# Fitting an antibody to a desulfoferrodoxin homolog

The target is a desulfoferrodoxin homolog from Methanothermobacter thermautotrophicus. The site combines strands and loops, and the binder is an antibody Fv.

Target sequence: MTETNQIFRCNVCGNIVEVLNPGAGQLVCCNQPMELLVARRTDVGPEKHVPVVEETGTGIRVKVGEVPHPMEENHHIQWIEVIAGDMVYRKDLNPGDNPEAEFPVEMASDFMVRIYCNIHGLWY

Starting antibody: VH: QVQLQESGAGLVKPSETLSLTCGVAGGKIVNSVSSWIRQPPGKGLEWIGEILFSFDATYNPSLKSRVTISVDTSKSQFSLKLSSVTAADTAVYYCARDSHVVKSSYYLHYWGQGTLVTVSS VL: DIQMTQSPSILSASVGDRVTITCRASQSVYKYLAWYQQKPGKAPTLVIYDASKLGSGVPSRFSGTESGTEFTLTISSLQPDDFATYYCQQLFDTPYTFGQGTKLEIK

Computed backbone of the complex, before any changes:
């Protein structure tokens, strides 16, 4: 059984999916169940992943993380996601970008932020 | 000002299910984690588990076969169910939530006042 | 599981004393440690977060320090309102265990 906005990954081929409509079934890829990604919030290494949110004049800026995460071809933040009410915002990032993005979301509103590192997984 | 209030039956029979609800009032908390903690009379605090959003739950391994934490975001409530209770589950049960203001930090900022649940025949 | 060992279990002190309570983790928990104060019949309240940062509204006589796996809560000049039980909690890895508590009593 799945729930809206859960993220699953195939550990064989690397496919990543986000659930839009929940269902009773099991997600399968490459002949095995997909892994439900569980987000972490404790940073222990030199790379910081936990997002930091700042208010801007037009919304929020999300930075990854307390110090900028590396943005190299083989190790980088792939996207930043903000879930706010009935809206889901995603900014895809590329190697060489700054690990940050701005979103038209009020700092005082109720929202969730999470990010994906291609090596270290999901963080909030 | 965020306020938390536990509610549920204060007396539960052995082998039955303990069920509590925590109501959240007085504002919204961005990127918050909802937790349950218990304290047997005269003893220390024990972390039961937590849930992020409505689906990302983690439980104390000592309880995880018997515990479920769930969230109803539309009602601003989260709940605890603990099955197959014994006298050892008699405790004050607290609900708690973190503060979203400091995203790189985690601690239980908001606590309910606690509710005693007694397991007795 | 990460074990959190507090010492002393009971501490007797007088108003005006400088007191120190220690919490030792069985492995590194980095900055992810909080201190709570609990008075009889009441819920815990935050004192220190991130090992050393003062909670909102907490008097400046409270301070926290860390050295490796050892964490210290200090009250520089004990006030009557400070007699309570103090708990540390590690928030690095689940289960997020508490220390067993330190009861701070009036001498």

All structures and binding effects here come from computation, not measurement. Residues are numbered sequentially along each chain. Each variant is built on the current lead, initially the starting antibody, and compared with it.

## 1. Heavy-chain S54D+Y106Q

Heavy-chain S54, in CDR-H2, has no lasting target contact, while Y106, in CDR-H3, lies against target R41. Could S54D+Y106Q weaken the interaction?

Prediction: Yes, it likely weakens it greatly, and the lead stands. No reliable binding arrangement emerges, so contacts cannot show which mutation is responsible.

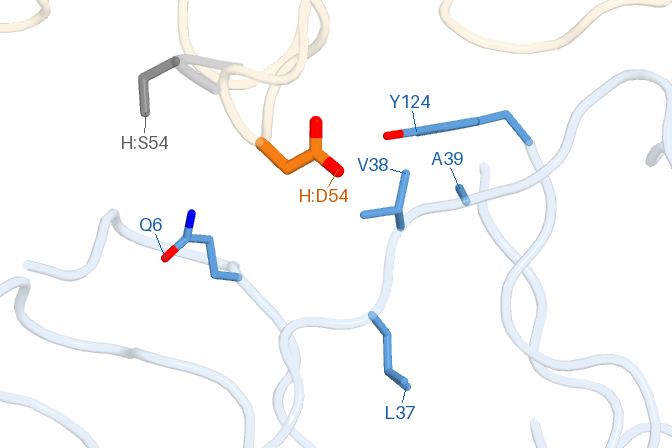
Heavy-chain S54D is overlaid near target Q6, L37, V38, A39 and Y124, with the old side chain gray, the new one orange and target residues blue. Only one of the repeated predictions is pictured each time, with dashes for its possible hydrogen bonds; the discussion ignores those that don't recur across predictions.

## 2. Heavy-chain I29Y+S104Y

Neither heavy-chain I29, in CDR-H1, nor S104, in CDR-H3, steadily touches the target. Would I29Y+S104Y bind any differently from the current lead?

Prediction: No, essentially no differently, so neither mutation is kept. Y29 only grazes target D110, and Y104 finds no partner. Heavy-chain V30 and N31 gain contacts, without evident benefit.

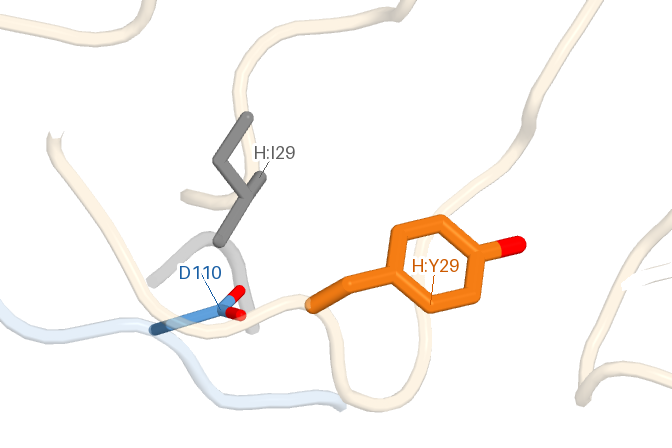
Heavy-chain I29Y is overlaid beside target D110.

## 3. Heavy-chain Y106D

The ring of heavy-chain Y106 rests on target R41. With Y106D, is binding tightened or loosened?

Prediction: Loosened, by the look of it, and the lead stays. D106 makes no stable contact, the antibody shifts, and light-chain Y96 loses its hydrogen bond to target R41. Despite its complementary charge, aspartate may be too short to reach the arginine.

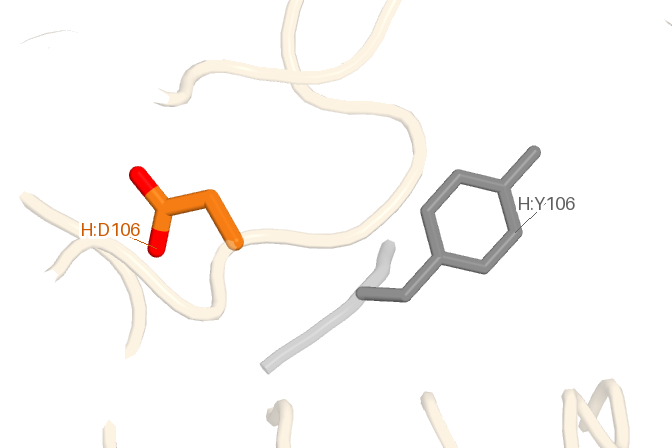
Heavy-chain Y106D is shown with the old binder laid onto the new pose.

## 4. Heavy-chain F53G+Y106Q

Heavy-chain F53, in CDR-H2, presses against target M112, and heavy-chain Y106 against target R41. Can the F53G+Y106Q variant out-bind the current lead?

Prediction: Yes, it can, and it becomes the lead. Q106 both lies along target R41 and hydrogen-bonds to it, while G53 just brushes target M112 and Y124. The antibody shifts, and the backbones of heavy-chain I29 and V30 bond to target D110, although light-chain Y96 loses its bond to target R41.

Removing the phenyl ring may let the loops settle differently. Neither mutation is tested alone, and variant 1 suggests that Y106Q depends on its company.

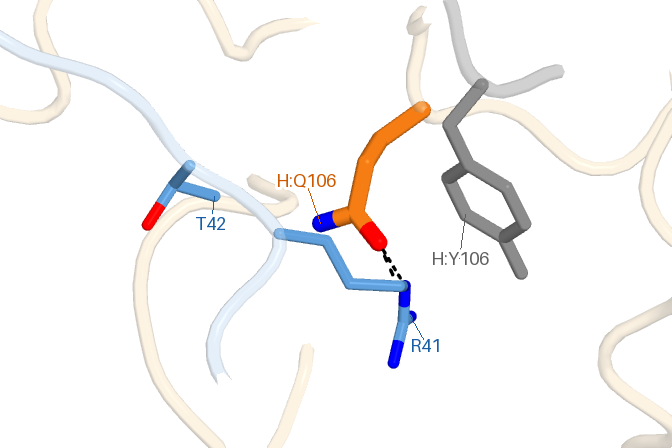
Heavy-chain Y106Q appears with target R41 and T42.

## 5. Heavy-chain I29R+S99P

Heavy-chain I29 now bonds through its backbone to target D110, while heavy-chain S99, in CDR-H3, has no steady partner. Could I29R+S99P weaken the interaction?

Prediction: Unlikely; it should stay similar, and the lead is unchanged. R29 only skims target S109, D110 and F111. Heavy-chain N31 gains a backbone bond to target F111, but heavy-chain K28 and V30 lose contacts with target D110. Gains and losses may cancel.

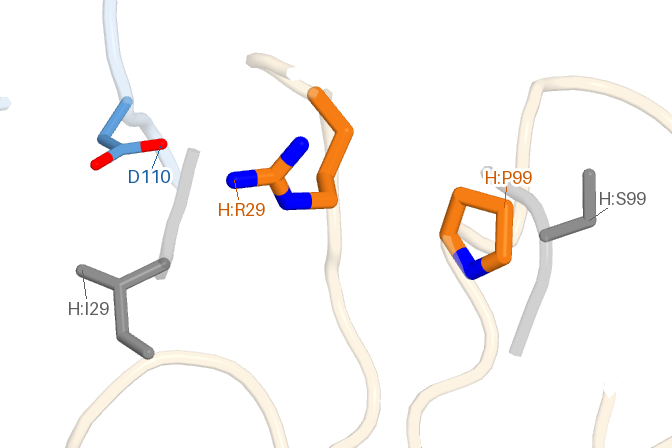
Heavy-chain I29R+S99P is overlaid with target D110 in view.

## 6. Light-chain Y32H

Light-chain Y32, in CDR-L1, sits against target T42 and D43 and hydrogen-bonds to the latter's backbone. Would Y32H leave the antibody binding any differently?

Prediction: Yes, far more weakly, so it is dropped. The antibody can no longer be placed with confidence. Histidine is aromatic too, but probably lacks the reach to reproduce tyrosine's packing and hydroxyl bond together.

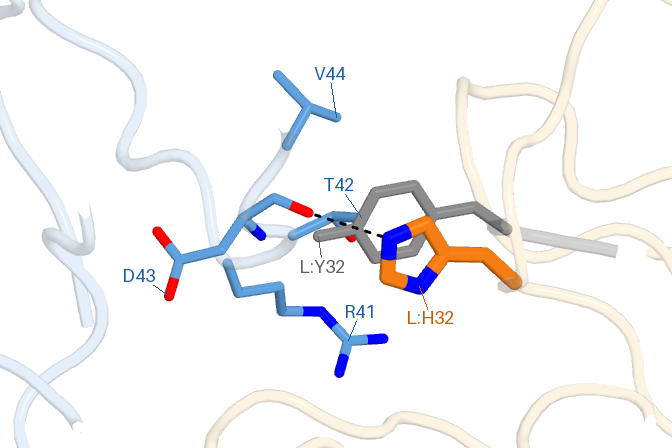
Light-chain Y32H appears with target R41, T42, D43 and V44.

## 7. Heavy-chain D56V+K103G

Heavy-chain D56, in CDR-H2, grazes target L37, V38 and A39, while heavy-chain K103, in CDR-H3, makes no regular contact. With D56V+K103G, is binding tightened or loosened?

Prediction: Loosened, it seems, and the lead holds. In a shifted arrangement, V56 meets target M112 and Y124, and G103 brushes target R41, V50 and P51. Heavy-chain K28 and I29 lose contacts with target D110. That loss may outweigh the new packing, though neither mutation can be singled out.

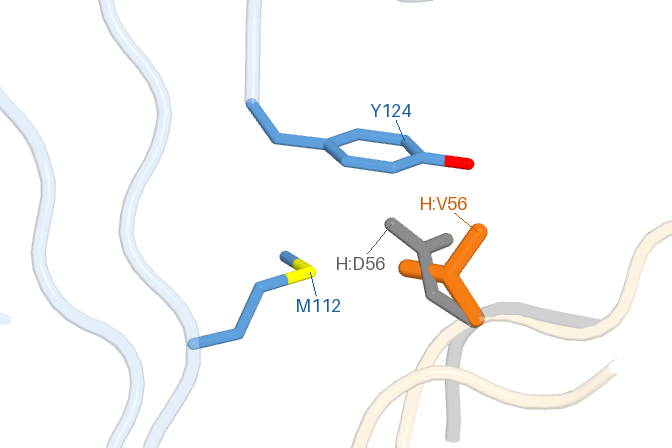
Heavy-chain D56V is overlaid near target M112 and Y124.

## 8. Heavy-chain V30L+F55W + light-chain Y32N

Heavy-chain V30 contacts target D110, F111 and M112. Heavy-chain F55, in CDR-H2, nestles among target N5, I83, M112 and R114, and light-chain Y32 holds target T42 and D43. Can the V30L+F55W+Y32N variant out-bind the current lead?

Prediction: No, it falls far short and is discarded, with no dependable complex to inspect. Larger side chains may crowd the heavy-chain contacts, while asparagine may lack tyrosine's reach, as histidine seemed to. Their effects cannot be separated.

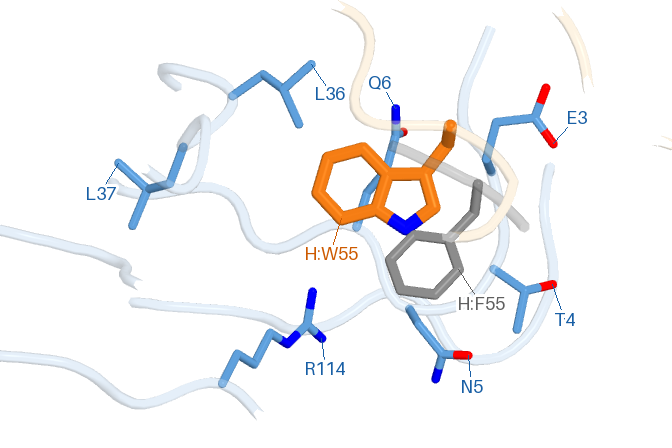
Heavy-chain F55W appears with target E3, T4, N5, Q6, L36, L37 and R114.

## 9. Heavy-chain L52F+Q106D + light-chain T94D

Heavy-chain L52, in CDR-H2, leans on target R41 and Y124, and heavy-chain Q106 bonds to the same arginine. Light-chain T94, in CDR-L3, has no steady contact. Could L52F+Q106D+T94D weaken the interaction?

Prediction: Yes, it likely weakens it severely, and the lead remains. The bound position becomes uncertain. Aspartate at heavy-chain 106 also fares poorly in variant 3, but the bulkier F52 or the added light-chain charge could contribute.

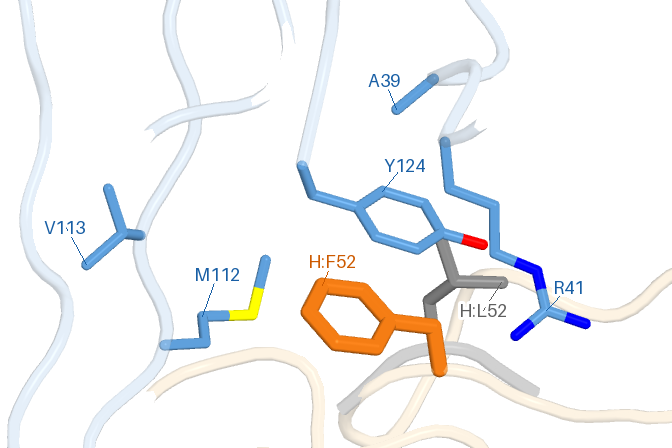
Heavy-chain L52F appears with target A39, R41, M112, V113 and Y124.

## 10. Light-chain Y30S

Light-chain Y30, in CDR-L1, covers target V44. Would Y30S bind any differently from the current lead?

Prediction: Yes, much more weakly, so tyrosine stays. No convincing complex forms in the model. Serine is small and polar, and probably cannot replace a broad ring over the hydrophobic valine.

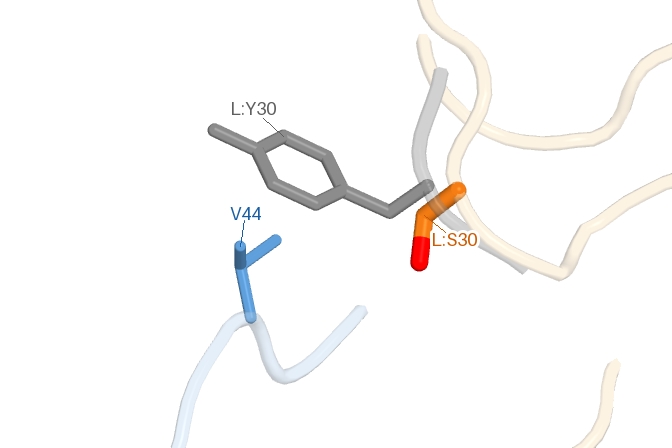
Light-chain Y30S appears beside target V44.

## 11. Heavy-chain F55G+V102K+Q106P

Heavy-chain F55 sits among target N5, I83, M112 and R114. In CDR-H3, V102 skims target V52 and V53, and Q106 bonds to target R41. With F55G+V102K+Q106P, is binding tightened or loosened?

Prediction: Greatly loosened, by the look of it, and the lead is retained. With no trustworthy pose, the cause is unclear. Glycine removes a well-surrounded ring, proline removes a hydrogen-bonding amide, and lysine brings charge near valines; any could hurt.

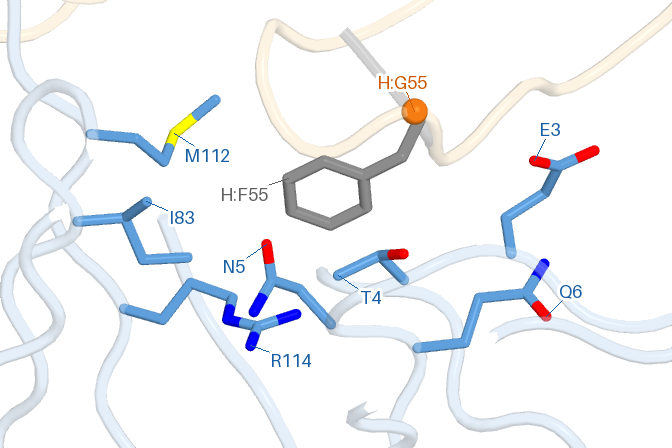
Heavy-chain F55G appears with target E3, T4, N5, Q6, I83, M112 and R114.

## 12. Heavy-chain K28S+S104G

Heavy-chain K28, in CDR-H1, lies along target A108, S109 and D110, while heavy-chain S104 brushes target V50. Can the K28S+S104G variant out-bind the current lead?

Prediction: No, it falls short, and the pair is set aside. The antibody docks differently, with S28 lacking a steady partner and G104 grazing target P51. Glycine may make CDR-H3 more flexible, but the contacts do not establish the cause.

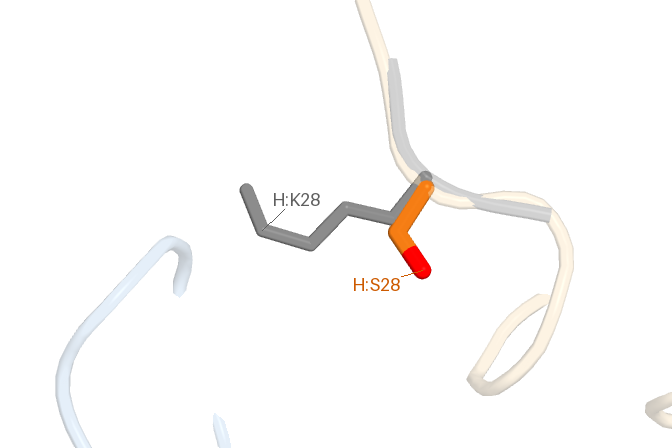
Heavy-chain K28S is shown with the old binder laid onto the new pose.

## 13. Heavy-chain I29R+S32P+D56V

In CDR-H1, the backbones of I29 and S32 bond to target D110 and Y124, respectively. Heavy-chain D56 lightly touches target L37, V38 and A39. Could I29R+S32P+D56V weaken the interaction?

Prediction: Unlikely; it should strengthen it greatly, and this variant becomes the lead. R29 and P32 keep those backbone bonds, and V56 settles against target V38. Heavy-chain N31 now bonds to the backbones of target F111 and V113 and rests on target Y124, while heavy-chain V30 and N31 give up bonds to target D110.

Proline may stiffen CDR-H1 in a useful shape, and valine plausibly suits its nonpolar neighbor. Yet I29R and D56V bring no gain in their earlier pairings, and S32P is never tested alone, so the credit belongs to the combination.

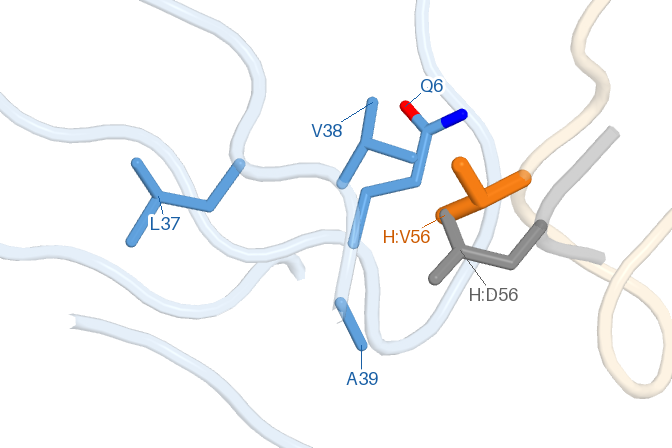
Heavy-chain D56V appears with target Q6, L37, V38 and A39.

## 14. Heavy-chain K28S

Heavy-chain K28 now rests against target A108 and S109. Would K28S alone leave the antibody binding any differently?

Prediction: Yes, slightly more strongly, and it becomes the lead. S28 stays against target S109 and hydrogen-bonds to the backbone of target A108, which may explain the small gain. The contrast with variant 12 could reflect either the absence of S104G or the altered lead.

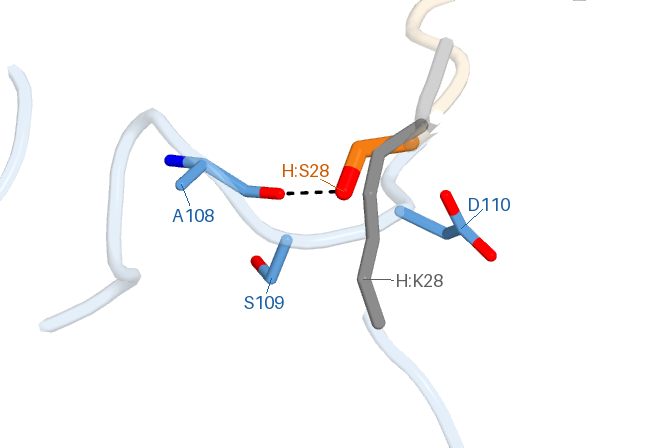
Heavy-chain K28S appears with target A108, S109 and D110.

## What this target wants

Variant 14 is the best design overall, carrying heavy-chain K28S+I29R+S32P+F53G+D56V+Y106Q. It is predicted to bind far better than the starting antibody, through a confidently modelled interface.

Final antibody: VH: QVQLQESGAGLVKPSETLSLTCGVAGGSRVNPVSSWIRQPPGKGLEWIGEILGSFVATYNPSLKSRVTISVDTSKSQFSLKLSSVTAADTAVYYCARDSHVVKSSQYLHYWGQGTLVTVSS VL: DIQMTQSPSILSASVGDRVTITCRASQSVYKYLAWYQQKPGKAPTLVIYDASKLGSGVPSRFSGTESGTEFTLTISSLQPDDFATYYCQQLFDTPYTFGQGTKLEIK

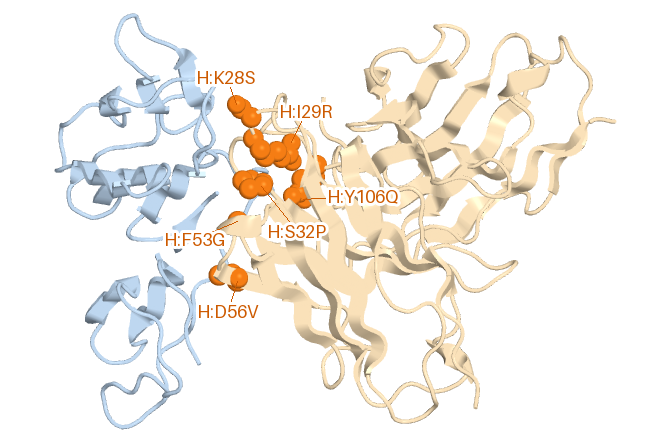
The final complex shows the target in pale blue and the antibody in pale orange, with mutated side chains as orange spheres.

The predictions favor a CDR-H1 that hydrogen-bonds to the target backbone at A108, F111 and V113, using small polar side chains at heavy-chain 28 and 31 along with its own backbone. They favor heavy-chain R29, P32 and V56 as a set, with the valine against target L36 and V38. Elsewhere in CDR-H2, the favored design has aliphatic L52 and tiny G53 beside target Y124, and aromatic F55 over target I83, M112 and R114.

Target R41 is held by a salt bridge from heavy-chain E50 and hydrogen bonds from heavy-chain Q106 and light-chain Y96. The target loop from T42 to V44 is covered by aromatic rings from light-chain Y30, Y32 and F92.

The predictions argue most directly against shrinking light-chain Y30 or Y32 and against aspartate at heavy-chain 106. Changing heavy-chain L52 or F55 also looks risky, though that evidence comes only from combined mutations.